Editing a nanobody against a BrnT family toxin

The target, a BrnT family toxin: MPLRIEQLVWLEDIVEKLRWKHSVEESEVIEVLENRPRFRLKEAGYVPGEDVYAAFGRTDSGRLLSVFFVYTQDRRAIIVSARDMTAKETQKYG

The starting nanobody, numbered sequentially along its chain: QVQLQESGGGLVQAGGSLRLSCAASGGTSSVSVMAWFRQAPGKAREFAAGIERFSGDTDYEDSVKGRFTISRDNAKNTMYLQMNSLKPEDTAVYYCAAEVVGYGRDGIRESDIDYWGKGTQVTVSS

Backbone model:
Amino acid sequence: MPLRIEQLVWLEDIVEKLRWKHSVEESEVIEVLENRPRFRLKEAGYVPGEDVYAAFGRTDSGRLLSVFFVYTQDRRAIIVSARDMTAKETQKYG
Amino acid sequence: QVQLQESGGGLVQAGGSLRLSCAASGGTSSVSVMAWFRQAPGKAREFAAGIERFSGDTDYEDSVKGRFTISRDNAKNTMYLQMNSLKPEDTAVYYCAAEVVGYGRDGIRESDIDYWGKGTQVTVSS
């Protein structure tokens, strides 16, 4: 079942590192989230609004990404990491 | 700021075992890789073992494969290194390391580490 995300939250230092470390642009993260990704809970938070989810999906160009975010109670996604899918993730979600 | 605290080092006889712990605290939400590096006397600090938080994937330097096991307890934000069949060449200062937005195709590199612990000494006697 898809998550409803009302807003993306970008942290400047995270955006910079996504770009230089993984060559991932903000637009690619947005594309993945808009292209019917597969969501998975990765870590339950101690309190509501601290859960960490993954979104596994494709950019418009077909690049396979894993996007990790904190999902808040007011349905914001705070982006904490994004990278190319691993081989195992590609096999399962690719 | 992320703070890393190692524990579990000490003196052990060859063939013995030791378990290192690294507790992470502070702003850890974007920490995606934790790793152990080690520095033997007179040598450069080198990668020993690493774990990617979200996939659970692990990686090991060749000389420790089969003897060392890295694991992570998400609830405690603590990483462990179980070291078995220890050899004198394993003698080193072991450093806990954390990387924000990590786990690229080039593996875990020292230059990409964002936070370091102070290190814990492991000494393996003959």
């Amino acid at each position: 079942m898809p998550l409803r995300i009302e807003q993306l939250v970008w942290l400047e230092d995270i955006v910079e590192k996504l770009r230089w470390k993984h060559s991932v642009e903000e637009s690619e993260v947005i594309e993945v989230l808009e292209n019917r990704p597969r969501f998975r809970l990765k870590e339950a938070g101690y309190v509501p609004g601290e859960d960490v989810y993954a979104a596994f999906g494709r950019t418009d160009s077909g690049r396979l990404l894993s996007v990790f975010f904190v999902y808040t109670q007011d349905r914001r996604a705070i982006i904490v990491s994004a990278r190319d899918m691993t081989a195992k993730e590609t096999q399962k979600y690719g | 700021q992320v703070q890393l605290q190692e524990s579990g080092g000490g003196l052990v006889q060859a063939g013995g075992s030791l378990r290192l712990s690294c507790a992470a605290s502070g702003g850890t939400s974007s920490v995606s890789v934790m790793a152990w590096f080690r520095q033997a006397p007179g040598k450069a600090r080198e990668f020993a073992a690493g774990i990617e938080r979200f996939s659970g994937d692990t990686d090991y330097e060749d000389s420790v494969k089969g003897r060392f096991t890295i694991s992570r307890d998400n609830a405690k934000n603590t990483m462990y290194l179980q070291m078995n069949s220890l050899k004198p060449e394993d003698t080193a200062v072991y450093y806990c390391a954390a990387e924000v937005v990590g786990y690229g195709r080039d593996g875990i590199r020292e230059s990409d580490i964002d936070y370091w612990g102070k290190g814990t000494q492991v000494t393996v006697s003959s």

Nothing here is tested at the bench: every structure and every effect on binding is a model's prediction.

1. What's the likely effect of S to G at position 29 together with F to V at position 54? Likely a large loss in binding. The binder's S29, in CDR1, only grazes the target's V80, but F54, in CDR2, rests against the target's V52 and F68 and makes a backbone hydrogen bond to K42. The edited design has no reliable pose. Valine may be too small to cover that hydrophobic patch, though the glycine could also contribute. The starting sequence remains the working design.

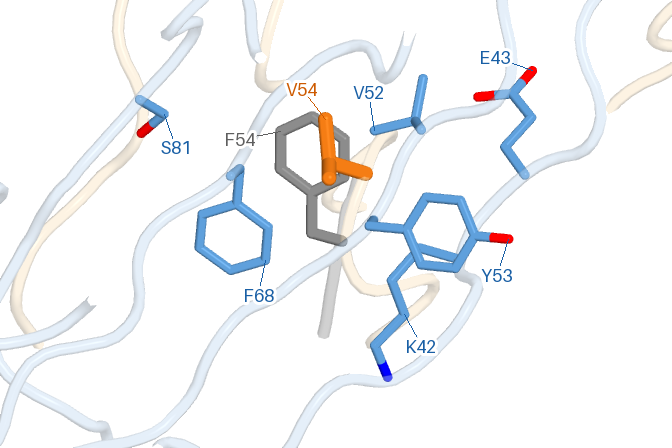
F to V at position 54 near the target's K42, V52 and F68, with the old side chain gray, the new one orange and target residues blue. Each close-up shows one of several predicted models, with close polar atoms joined by dashes; the text goes by what most predictions agree on, which may be fewer bonds.

2. Verdict on V to E at position 100? Strongly detrimental to predicted binding. V100, in CDR3, makes a backbone hydrogen bond to K17 on a target helix. An acid beside a lysine sounds attractive, yet the model cannot place this design with confidence. Valine's branched shape may help hold the loop in position.

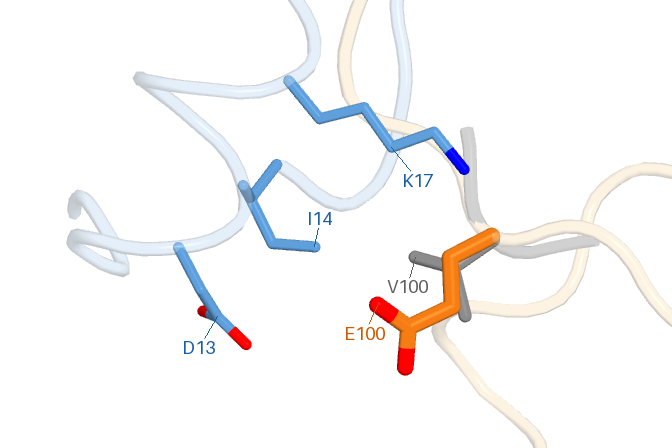
V to E at position 100, overlaid on the earlier pose, beside the target's D13, I14 and K17.

3. Are D to Y at position 57 and R to S at position 105 a help, a hindrance, or neither? A major hindrance, the model predicts. D57 in CDR2 lightly touches the target's T86 and K88, and R105 in CDR3 brushes its D84. No dependable pose emerges after the edits. Each removes a charge near an opposite one on the target, so either could be responsible.

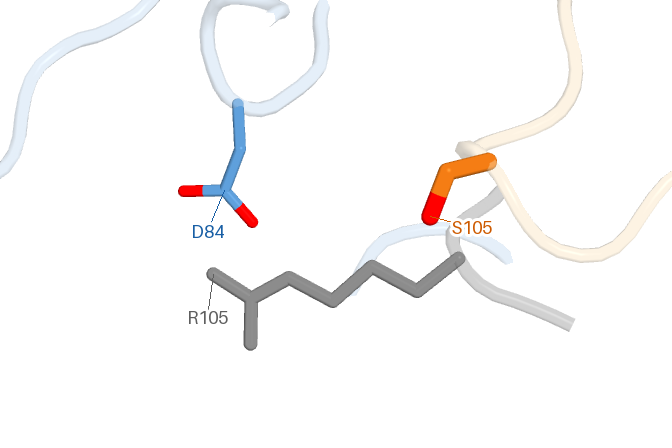
R to S at position 105, next to the target's D84.

4. Would I regret ordering F to L at position 54 with Y to F at position 103? Probably; predicted binding gets much worse. F54 covers the target's V52 and F68, while Y103, in CDR3, lies against its R83 and T86. These look like mild edits, but one removes an aromatic ring and the other a hydroxyl, and the pose becomes uncertain. Their effects cannot be separated.

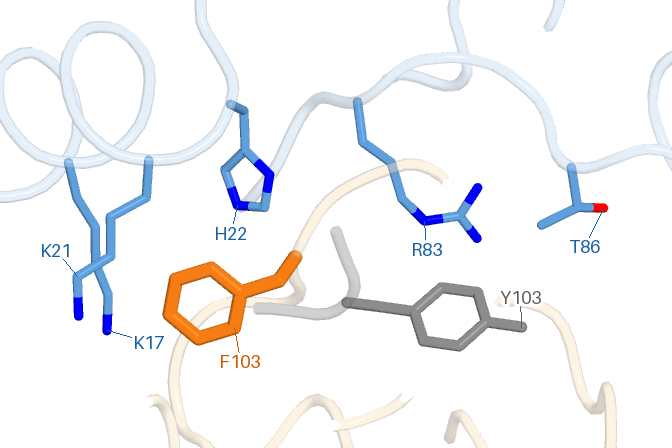
Y to F at position 103, among the target's H22, R83 and T86.

5. Does V to D at position 101 disrupt association with the target? Yes, severely, in the prediction. V101, in CDR3, nestles against I14, K17 and L18 of the target helix and makes a backbone hydrogen bond to H22. With aspartate there is no trustworthy pose, plausibly because burying a charge against those hydrocarbon surfaces is costly.

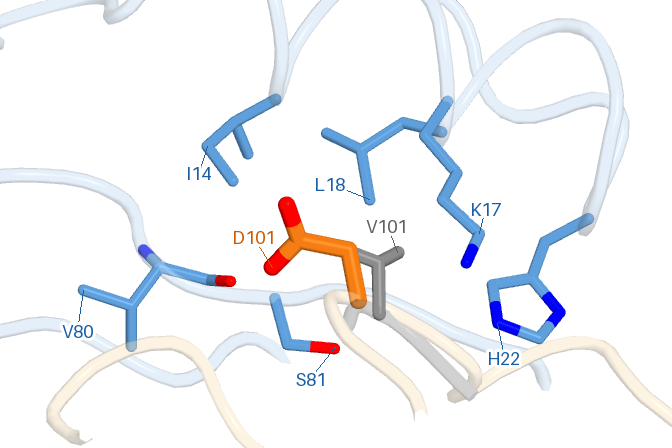
V to D at position 101, overlaid on the earlier pose, near the target's I14, K17, L18 and H22.

6. Does V to D at position 100 improve binding, or is it a liability? It's a serious predicted liability. The backbone hydrogen bond to the target's K17 gives way to a glancing contact, and the binder's E99 loses its salt bridge to that lysine. An unfavorable approach between the binder's R109 and the target's K21 also disappears, but evidently does not compensate. The added acid seems to unsettle the loop.

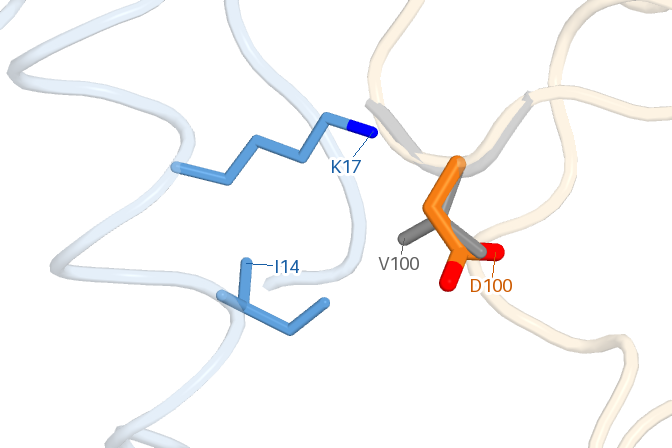
V to D at position 100, beside the target's I14 and K17.

7. What's the likely effect of V to A at position 100? Likely a steep loss in binding. Alanine adds no charge and could in principle keep the backbone hydrogen bond to the target's K17, yet no convincing pose is found. Since E, D and A all fare badly, valine's branched, nonpolar side chain itself appears to matter.

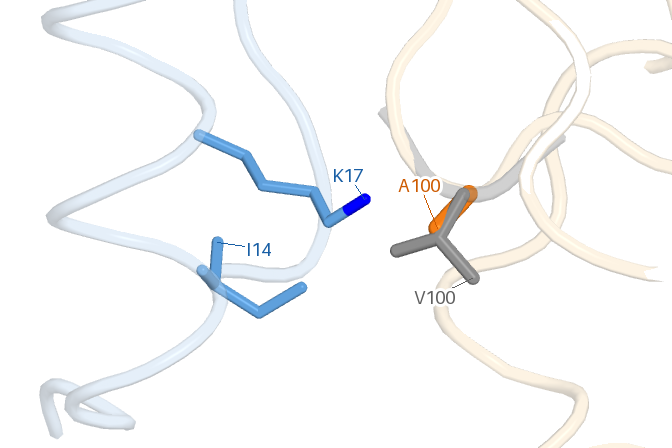
V to A at position 100, beside the target's I14 and K17.

8. Verdict on S to W at position 55 with V to E at position 100? Highly detrimental, by prediction. S55, in CDR2, only skims the target's R83 and E89, and V100 supplies the backbone bond to K17. The pair leaves the pose unresolved. Tryptophan may crowd the site, but E100 does this much alone, so we learn only that W55 does not rescue it.

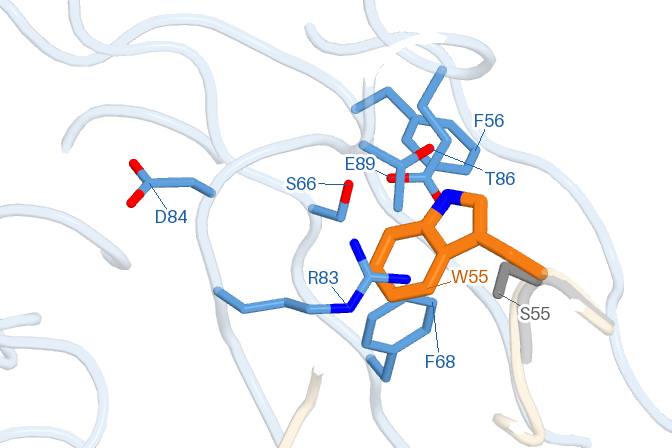
S to W at position 55, overlaid on the earlier pose, near the target's F68, R83 and E89.

9. Are S to I at position 29 and V to A at position 101 a help, a hindrance, or neither? A help to predicted binding. Where S29 only grazes the target's V80, I29 packs against both V70 and V80, a good hydrophobic match. A101 gives up valine's packing on I14, K17 and L18 but keeps the backbone bond to H22. The binder's Y103 also gains contact with the target's H22 and D84, including a hydrogen bond to the D84 backbone. Neither edit can take sole credit, and both enter the working design.

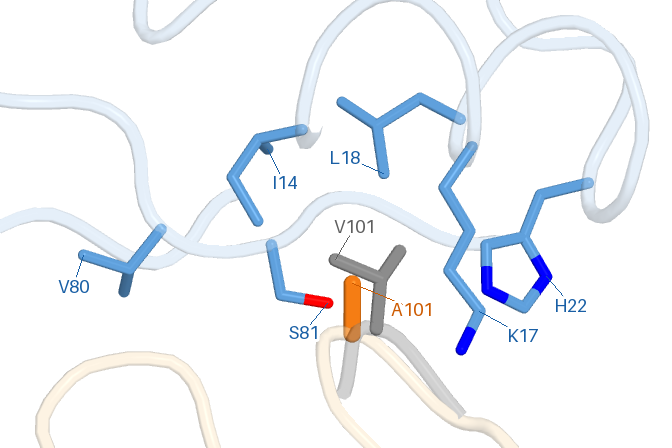
V to A at position 101, among the target's I14, K17, L18, H22 and S81.

10. Would I regret ordering A to Y at position 101? Probably; binding is expected to fall sharply. A101 sits close to the target helix, its backbone bonded to H22, and with tyrosine the model finds no firm pose. The site accepts V or A but neither D nor Y, suggesting a tight, nonpolar space.

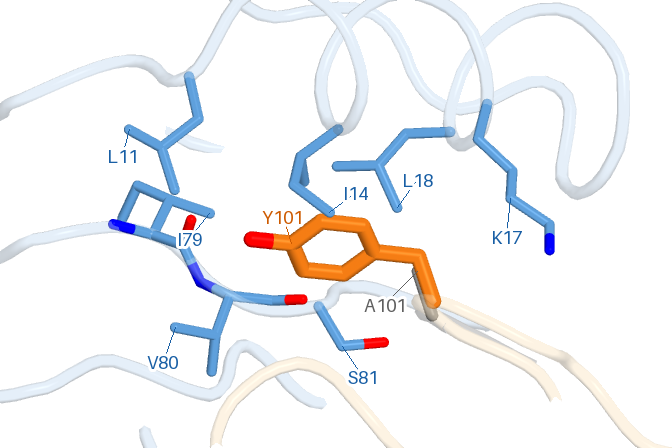
A to Y at position 101, overlaid on the earlier pose, near the target's I14, L18, V80 and S81.

11. Does Y to V at position 103 disrupt association with the target? Yes, predicted association weakens. Valine still contacts the target's H22 and R83, but loses tyrosine's packing and hydrogen bond at D84. The binder's R105, which in the working design forms a salt bridge with D84, loses it and ends up near the like-charged R83. Tyrosine's longer reach may keep this stretch of CDR3 aligned.

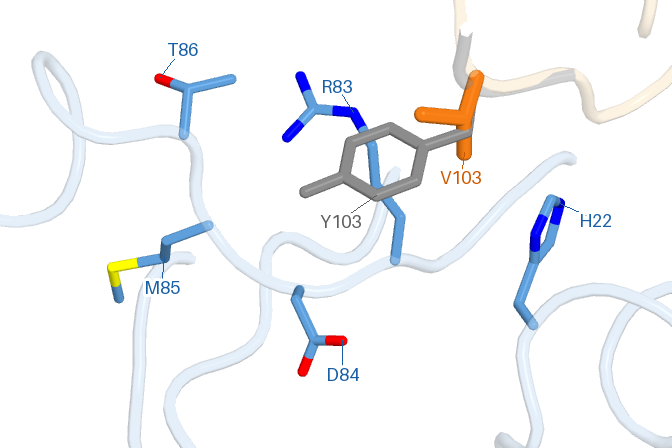
Y to V at position 103, near the target's H22, R83 and D84.

12. Do D to W at position 57 and Y to R at position 103 improve binding, or are they a liability? They are a heavy predicted liability. D57 now pairs with the target's K88, whereas W57 makes no lasting contact. R103 keeps H22 and bonds to the target's K21 backbone, but abandons R83 and D84. The binder also loses the links from E99 and V100 to K17, and from R105 to D84. Both edits make the binder more positive near basic target residues, and either may be at fault.

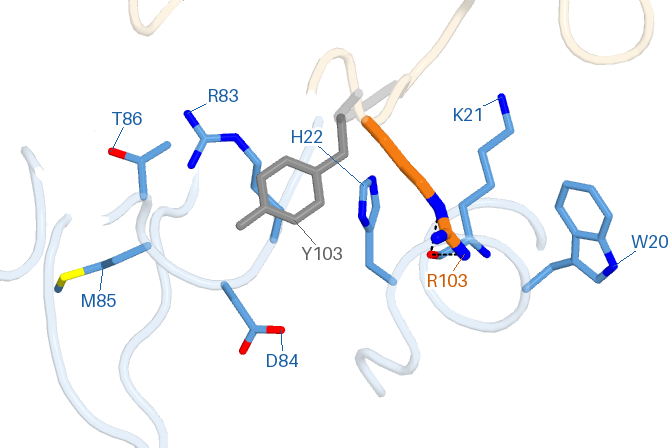
Y to R at position 103, near the target's K21, H22, R83 and D84.

13. What's the likely effect of D to E at position 114? Likely a large gain in binding. This CDR3 residue forms a salt bridge with the target's K17 both before and after. Glutamate's extra carbon may let it reach with less strain, but the contacts do not explain the size of the gain, and the binder's Y103 even loses its contacts with H22 and D84. E114 joins I29 and A101 in the working design.

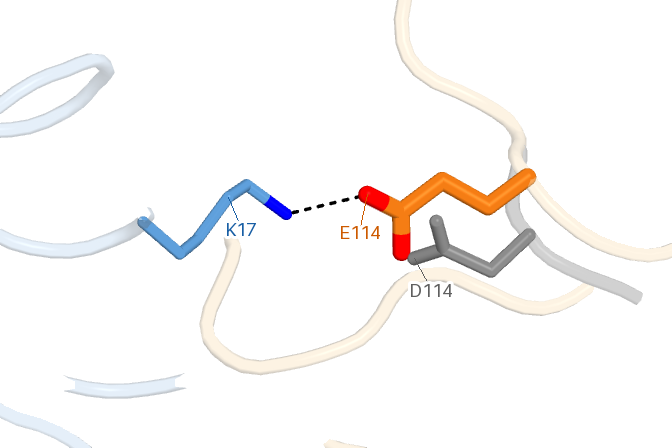
D to E at position 114, beside the target's K17.

14. Verdict on E to Q at position 99? Very detrimental in the model. E99, in CDR3, forms salt bridges with the target's K17 and K21. Q99 holds no stable contact, and the binder adopts another pose. Glutamine is nearly the same shape, so the negative charge is probably what anchors the loop.

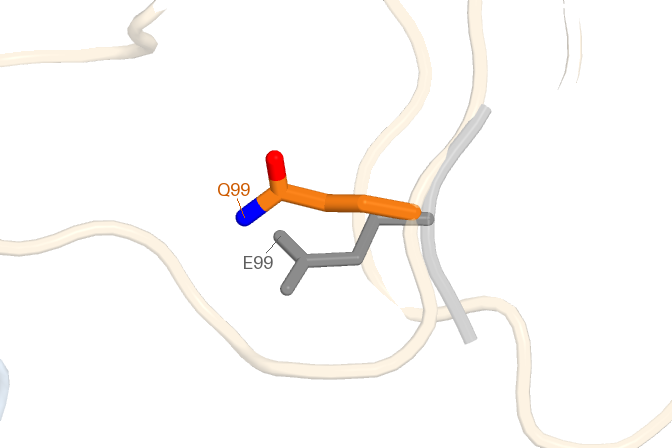
E to Q at position 99, with the old binder overlaid on the new pose and no target residue near enough to draw.

15. Is R to K at position 53 a help, a hindrance, or neither? A considerable hindrance to predicted binding. R53, in CDR2, both packs against the target's E43 and forms a salt bridge with it; lysine keeps only the bridge. The binder's framework R72 loses its own bridge to E43, and S30 stops packing on the target's I14, although I29 gains contact with V52. Arginine's broad, flat tip seems to offer something that charge alone does not.

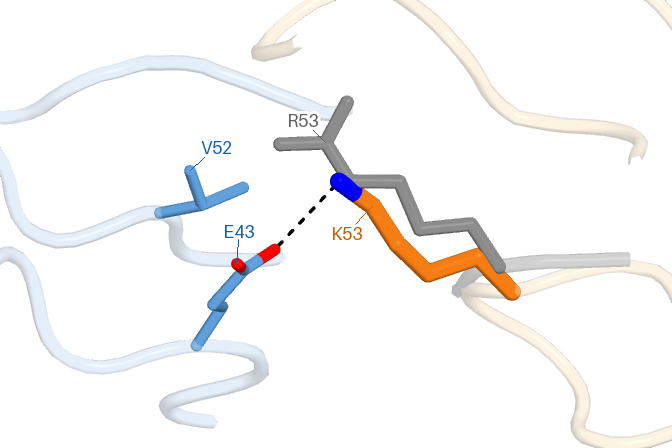
R to K at position 53, near the target's E43 and V52.

16. Would I regret ordering S to I at position 30 with D to Y at position 57? Probably; modelled binding drops a long way. S30, in CDR1, fits against the target's I14 and V80 and hydrogen bonds to the V80 backbone. I30 has no hydroxyl and only brushes L11 and V80, while the binder's I29 slips off V80. Y57 forfeits the salt bridge to K88. New packing from binder positions 99 to 101 onto the target's I14 and K17 does not offset these losses, which may stem from either edit.

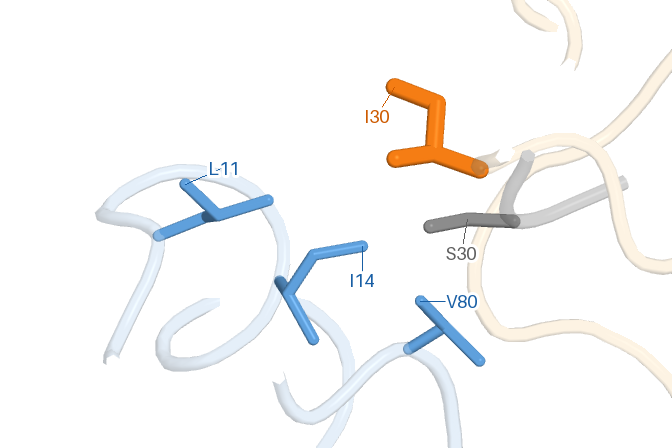
S to I at position 30, near the target's L11, I14 and V80.

The best design overall is design 13, carrying I29, A101 and E114. It is predicted to bind far better than the start, with a confidently modelled interface.

Its sequence: QVQLQESGGGLVQAGGSLRLSCAASGGTISVSVMAWFRQAPGKAREFAAGIERFSGDTDYEDSVKGRFTISRDNAKNTMYLQMNSLKPEDTAVYYCAAEVAGYGRDGIRESDIEYWGKGTQVTVSS

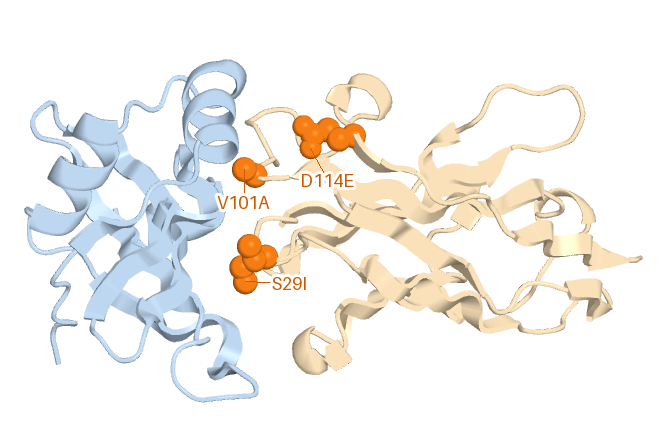
The final complex, with the target pale blue, the binder pale orange and the side chains that differ from the start as orange spheres.

What does this target want from a binder? The predictions favor acids facing its K17 and K21: E99, D112 and, at position 114, E rather than D. They favor V at 100 and a small nonpolar residue at 101, both offering backbone hydrogen bonds to the helix. Across the target's strands, the favored design sets I29 against V70 and V80, S30 against the V80 backbone, and aromatic F54 against V52 and F68, though these positions are only edited in pairs. The target's E43 is met by R53 and R72, its R83 by E52 and Y103, its D84 by R105, and its K88 by D57.

The predictions argue against neutralizing E99, putting acids or alanine at 100, placing charge or bulk at 101, shrinking Y103 to valine, or swapping R53 for lysine. Every design with an aromatic at 57 also fares badly, though always alongside another edit.